# A nanobody against holo-[acyl-carrier-protein] synthase, mutation by mutation

A glutamate on a helix of holo-[acyl-carrier-protein] synthase, from Gammaproteobacteria, distinguished this binding site: a nanobody loop gathered around it, offering both side-chain and backbone hydrogen bonds. All structures and outcomes here were computed, and no affinity was measured.

Target sequence: MIGLGTDIIKTSRIEAALSRHGDRFVHRILSAGERVRYRPGDVHFLAKSFAAKEAVAKALGTGFREGIGWRHIIIERDTLGAPVVRLEGAAAKRLIKIGGKRVLLSIADEYDCALAHAAVV

Starting nanobody: QVQLQESGGGLVQPGGSLRLSCAASGFIFSGYSMSWVRQAPGEGREWVSSITWLLGLKYYADSVKGRFTIARDNVKNTLYLLMDSLKSDDTAVYYCAKLSSSRYWFEDYDYWGQGTQVTVSS

Co-folded model of the target and the binder:
Amino acid sequence: MIGLGTDIIKTSRIEAALSRHGDRFVHRILSAGERVRYRPGDVHFLAKSFAAKEAVAKALGTGFREGIGWRHIIIERDTLGAPVVRLEGAAAKRLIKIGGKRVLLSIADEYDCALAHAAVV
Amino acid sequence: QVQLQESGGGLVQPGGSLRLSCAASGFIFSGYSMSWVRQAPGEGREWVSSITWLLGLKYYADSVKGRFTIARDNVKNTLYLLMDSLKSDDTAVYYCAKLSSSRYWFEDYDYWGQGTQVTVSS
Repeated sequence: MIGLGTDIIKTSRIEAALSRHGDRFVHRILSAGERVRYRPGDVHFLAKSFAAKEAVAKALGTGFREGIGWRHIIIERDTLGAPVVRLEGAAAKRLIKIGGKRVLLSIADEYDCALAHAAVV
Repeated sequence: QVQLQESGGGLVQPGGSLRLSCAASGFIFSGYSMSWVRQAPGEGREWVSSITWLLGLKYYADSVKGRFTIARDNVKNTLYLLMDSLKSDDTAVYYCAKLSSSRYWFEDYDYWGQGTQVTVSS
């Protein structure tokens, strides 16, 4: 294990961001491919996505610095529904630079928060 | 354990109005965003409207904007869709849906009701 990241976010903060910024907030966090599955007003989905991408950025050791953006971290799912991380752009280059092979991700939530844990292996 | 029961559908002439209701149980209703989704005969499901849990932000598909109103009553655990200026294109089975849970990373919706038929005919 080369890197570890954790993030927790209150869903109320995500809803406040939606109220303040509308679709601009959604487009900042989600890639075009991820937005296909987004339903307008799905605060819990956005909270999980936000926490997951923060956790991955922390596990890479940079956060959203060094050219690493939200849309460089793409969260997909396998056939069992588990989250799978795909990195692009600066995030993919960073993974290689630190000697990582892939990023593992786990996500949990309650009605009022989302938690994510990411590991570079 | 989650239960959603839609009601209030029926036959109505173009330009008419209906109010759909969705009674919810088996979860903390006030903690989740809720949606209306419809399905016309032989077609896929079409998202109609959503309302968020905390601030009550309302979202509408372009096809219904200005004609439909989504509302919720967190005391009665009930979701509503007020439909005005109905058109023949609004004919569909209308479903109440609970948005996203922690069970899976990606689901369209966690749970669906049985649906209520809305028919708009002249």

Numbering runs sequentially along each chain, without an antibody scheme. The glutamate, target Glu15, met the binder's second recognition loop, CDR2. CDR1 lay against target His44 and Tyr111, while CDR3 reached from target Asp42 toward the strands bearing Arg77 and Pro83.

## Tyrosine in place of Leu57, isoleucine in place of Tyr59

These CDR2 mutations left predicted binding about the same, and the starting design stayed. Tyr57 covered target Leu18 and Ser19 as leucine had. Ile59 kept target Pro40 but lost Gly41, as did binder Thr52, with no evident net cost.

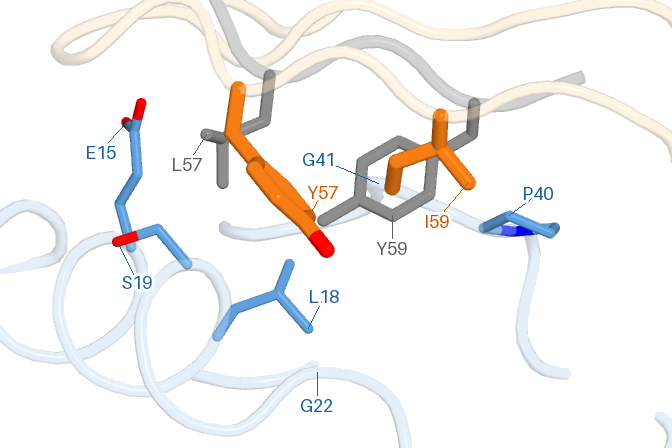
Tyrosine in place of Leu57 and isoleucine in place of Tyr59, with old side chains gray, new ones orange, and target residues including Leu18 and Pro40 blue. Here and below, any dashes link polar atoms that lie close in one sampled model; the description keeps to bonds found in a majority of the models.

## Leucine in place of Gly31, aspartate in place of Gly56

Replacing both glycines produced a far poorer predicted binder. Gly31 had hydrogen-bonded through its backbone to target His44, and Gly56 had grazed target Glu15. Aspartate might repel that glutamate, but the design could not be placed reliably, leaving the cause uncertain.

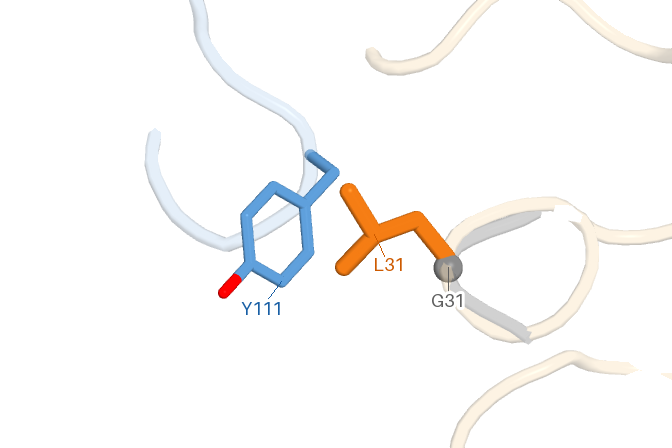
Leucine in place of Gly31, overlaid on the earlier pose beside target Tyr111.

## Histidine in place of Tyr59

With histidine at position 59, the design came out behind in the prediction. Tyrosine had rested on the target loop at Pro40 and Gly41. A smaller, more polar ring may cover that surface less well, though there was no dependable pose to check.

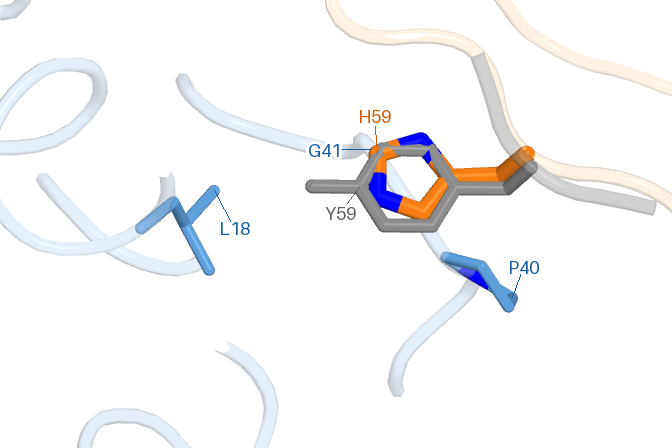
Histidine in place of Tyr59, near target Leu18, Pro40 and Gly41.

## Glycine in place of Ser100

This CDR3 mutation was predicted to strengthen binding and gave the best design so far. Serine had only brushed target His44 and Lys48; glycine brushed these and Asp42. Such faint contacts explain little, although glycine may have let the loop bend more comfortably.

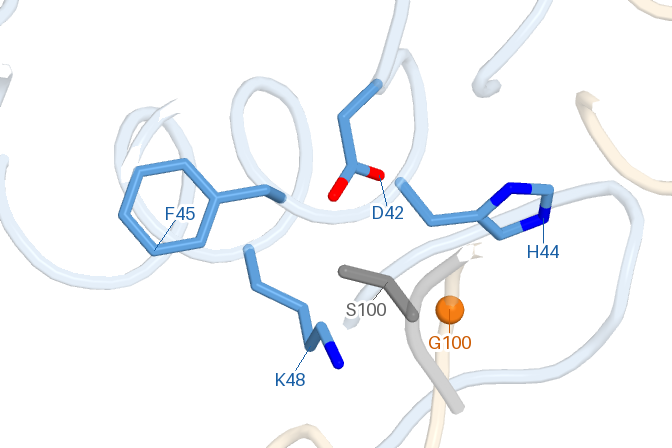
Glycine in place of Ser100, near target Asp42, His44 and Lys48.

## Histidine in place of Tyr59, arginine in place of Leu99

Together, these mutations were expected to reduce affinity, and both were dropped. In CDR3, Leu99 had leaned on target Asp42. Arginine added a salt bridge there and a hydrogen bond to the backbone of target Arg37, but approached the positive charge of target Arg39. His59 kept target Pro40 and lost Gly41. Since histidine had already fared poorly alone, it plausibly contributed to the setback.

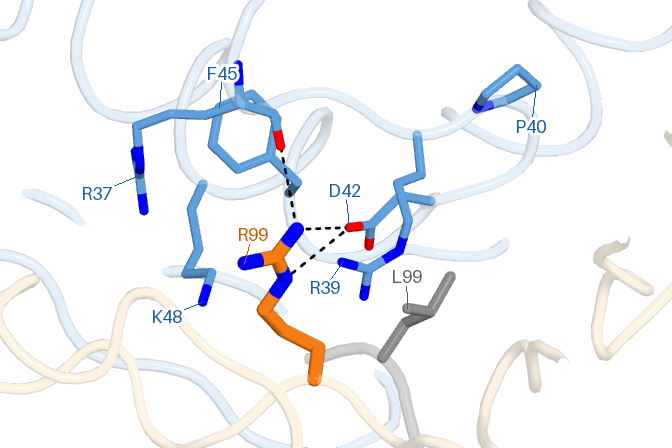
Arginine in place of Leu99, among target Arg37, Arg39 and Asp42.

## Arginine in place of Gly31

Arginine at this CDR1 position made a better predicted binder and was carried forward with Gly100. The backbone hydrogen bond to target His44 gave way to packing against target Tyr111, whose ring may suit arginine's long side chain. Binder Trp53 also traded target Thr11 for Tyr111, while binder Ile28 lost its contact with the ring.

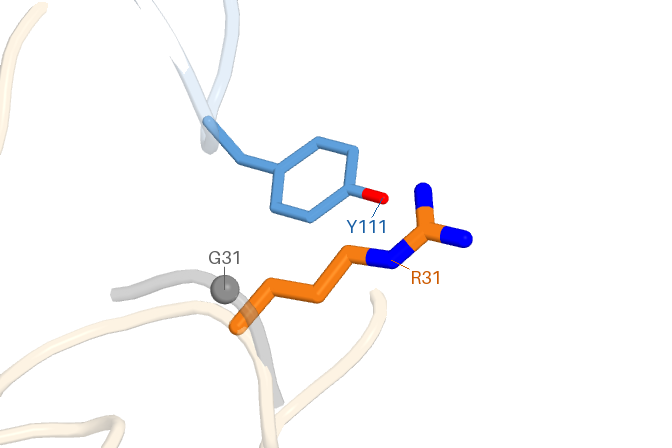
Arginine in place of Gly31, beside target Tyr111.

## Phenylalanine in place of Arg31, tyrosine in place of Ser101

The design with these aromatic residues fell far behind the best design so far in the prediction. Phe31 still met target Tyr111. In CDR3, however, Ser101 had hydrogen-bonded to target Lys48 and Asp109, whereas tyrosine scarcely reached Asp109. Losing those bonds seems the likelier cause, though neither mutation was tried alone.

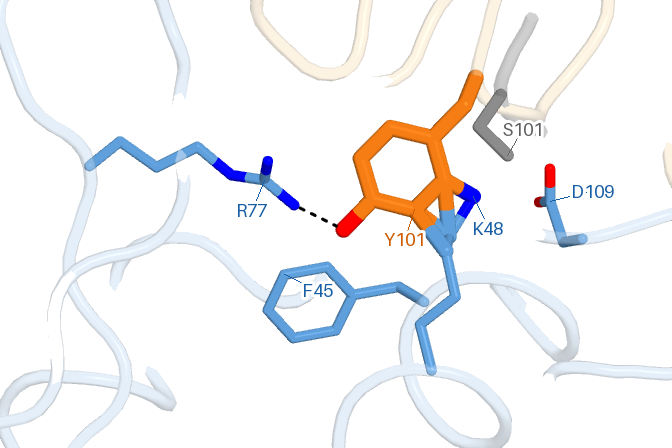
Tyrosine in place of Ser101, near target Lys48 and Asp109.

## Lysine in place of Thr52, glutamate in place of Asp110

This pair was predicted to weaken binding greatly, and no trustworthy pose emerged. Thr52 had hydrogen-bonded to target Glu15 while nestling against Gly41 and Val43; binder Asp110 had lacked a steady partner. Lysine may have been too long for threonine's space, despite a charge complementary to the glutamate.

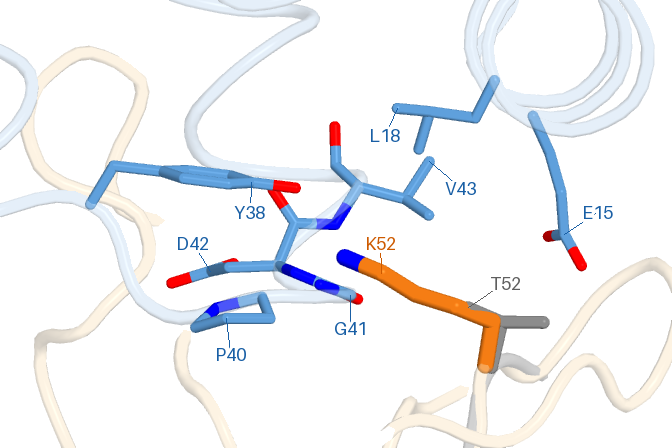
Lysine in place of Thr52, overlaid on the earlier pose near target Glu15, Gly41 and Val43.

## Histidine in place of Leu57

Histidine at position 57 yielded a much poorer predicted binder. It gained a hydrogen bond to target Ser19 but gave up leucine's packing on target Leu18, and binder Thr52 lost target Val43. The new polar bond apparently could not repay the lost hydrophobic contact.

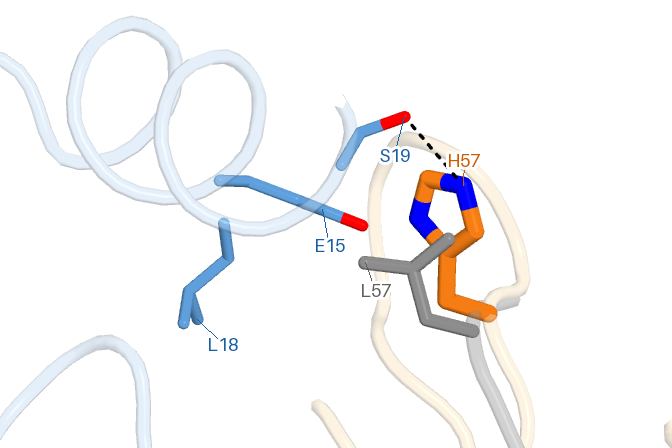
Histidine in place of Leu57, beside target Leu18 and Ser19.

## Tyrosine in place of Leu55

Expected affinity hardly moved with tyrosine at position 55, so leucine stayed. Tyrosine added contact with target Ala16 and preserved the packing and backbone hydrogen bond to Glu15. A bond made by the backbone can survive a side-chain swap, which may explain the tolerance.

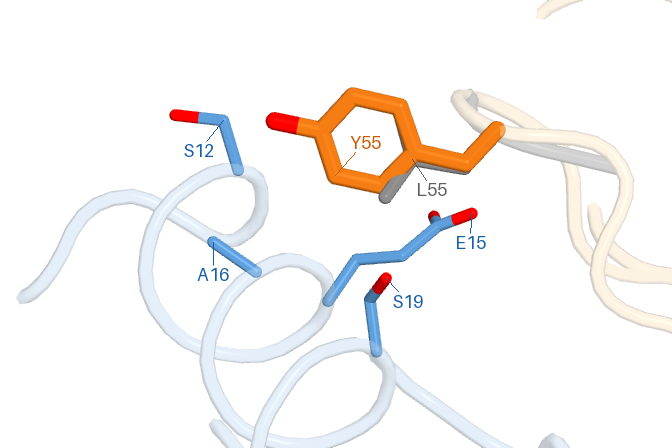
Tyrosine in place of Leu55, near target Glu15 and Ala16.

## Proline in place of Trp53, leucine in place of Phe106

These mutations came out far ahead in the prediction, and both joined the best design so far. Trp53 had pressed against target His44 and Tyr111, whereas proline only skimmed Glu15 and Val43. Binder position 106 exchanged faint contacts with target Leu80 and Gly81 for a faint one with Arg77. The contacts do not explain so large a gain. Proline may have steadied CDR2, but the credit belongs to the pair.

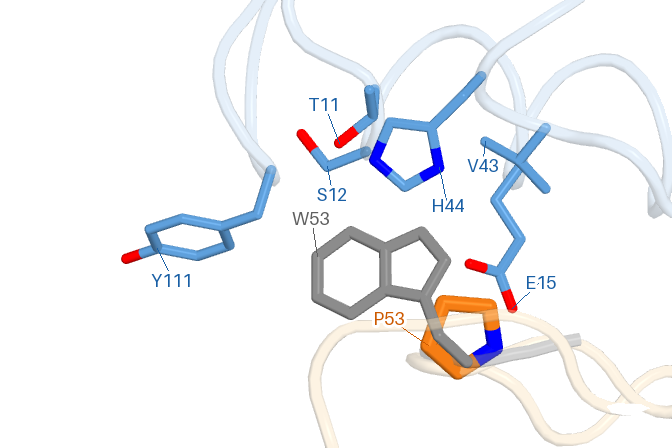
Proline in place of Trp53, near target Glu15, Val43, His44 and Tyr111.

## Threonine in place of Tyr32, asparagine in place of Leu57

Introducing these small polar residues was expected to reduce affinity. Thr32 lost tyrosine's packing on target His44 and Tyr111, and Asn57 kept target Ser19 but lost Leu18. Either loss could have mattered. New contacts from binder Ile28 to target Tyr111 and binder Pro53 to target Glu15 apparently did not compensate.

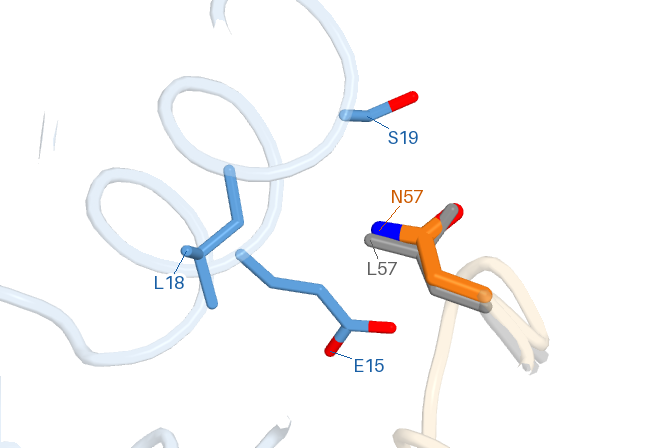
Asparagine in place of Leu57, near target Glu15, Leu18 and Ser19.

## Glycine in place of Leu106

Removing this side chain left the design level in the prediction, and leucine was retained. Leucine had lightly touched target Arg77, and glycine was similarly marginal near target Arg37 and Phe45. Any cost may have been offset as binder Ser101 gained a hydrogen bond to target Asp109 and binder Tyr109 met target Arg39.

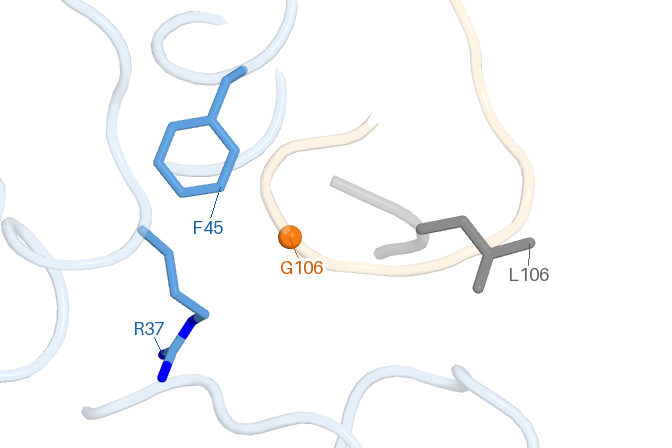
Glycine in place of Leu106, near target Arg37 and Phe45, with the old binder overlaid on the new pose.

## Lysine in place of Tyr104

Lysine at this CDR3 position made little difference to predicted binding and was not kept. Tyrosine's packing on target Ile107 gave way to glancing contacts with target Arg77 and Asp109, suggesting that the ring was dispensable.

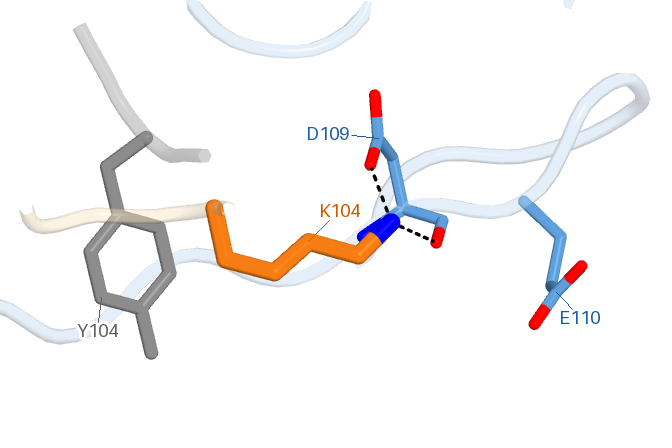
Lysine in place of Tyr104, near target Asp109 and Glu110, with the old binder overlaid on the new pose.

## Lysine in place of Pro53

Putting lysine at position 53 was predicted to weaken binding. Where proline had made only light contact, lysine hydrogen-bonded to target Thr11, His44 and the Tyr111 backbone. Binder Tyr109 also engaged target Arg39, but binder Tyr32 lost target His44. That loss, or the cost of ordering a flexible side chain and stripping away its water, may have outweighed the added bonds.

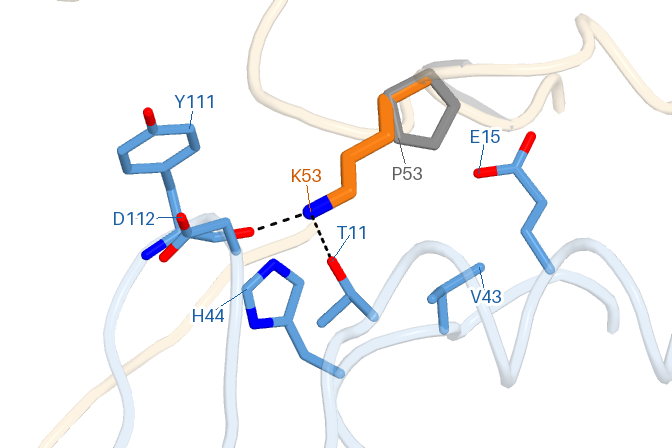
Lysine in place of Pro53, near target Thr11, His44 and Tyr111.

## Serine in place of Arg31, arginine in place of Leu99

This combination was expected to enhance affinity and was kept. Ser31 maintained contact with target Tyr111, and binder Ile28 regained it. Arg99 replaced leucine's packing on target Asp42 with a salt bridge and lay against target Arg39 despite their like charges. Binder Trp47 and Pro53 gained packing on target Arg39 and Glu15, respectively. The salt bridge may have helped, but it had also formed in the poorer predicted binder carrying His59, and neither mutation was isolated.

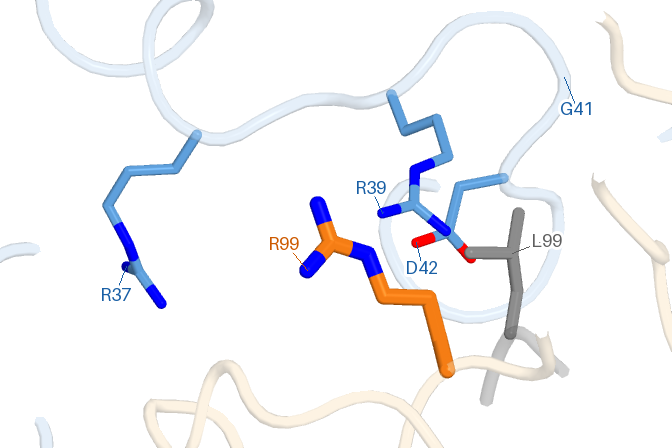
Arginine in place of Leu99, near target Arg39 and Asp42.

## The resulting design

That last design was the best overall and a far better predicted binder than the start, differing from it by Ser31, Pro53, Arg99, Gly100 and Leu106.

Final sequence: QVQLQESGGGLVQPGGSLRLSCAASGFIFSSYSMSWVRQAPGEGREWVSSITPLLGLKYYADSVKGRFTIARDNVKNTLYLLMDSLKSDDTAVYYCAKRGSSRYWLEDYDYWGQGTQVTVSS

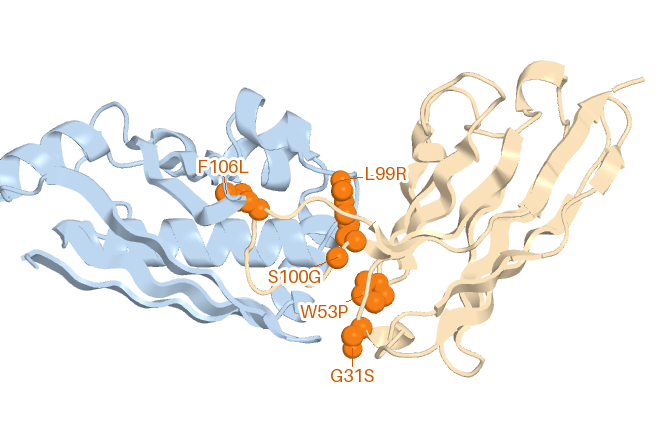
The whole final complex, with the target pale blue, the binder pale orange and side chains that differ from the start as orange spheres.

## What this target wants from a binder

The predictions favor a CDR2 that holds target Glu15 through a small hydroxyl side chain at binder position 52 and the backbone at 54 and 55. At 57 they favor leucine or a comparable surface covering target Leu18. Binder Trp47 and Tyr59 covered target Pro40, while binder Ser50 and Ser33 hydrogen-bonded to that loop's backbone. Binder Tyr32 supplied a ring against target His44 and Tyr111.

They also favor glycine at binder position 100, Pro53 together with Leu106, and Ser31 together with Arg99. Charges were matched locally in the final model: binder Arg99 paired with target Asp42, binder Asp108 with target Arg37 and Arg77, and binder Asp110 with target Arg39.

Binder positions 55, 104 and 106 tolerated the single mutations tried. The predictions argue against histidine at 57 or 59 and lysine at 53. Less certainly, because the mutations came in pairs, they disfavor bulk at 52 or 101, aspartate at 56, threonine at 32 and asparagine at 57. On this surface, they favor preserving close packing over trading it for extra hydrogen bonds.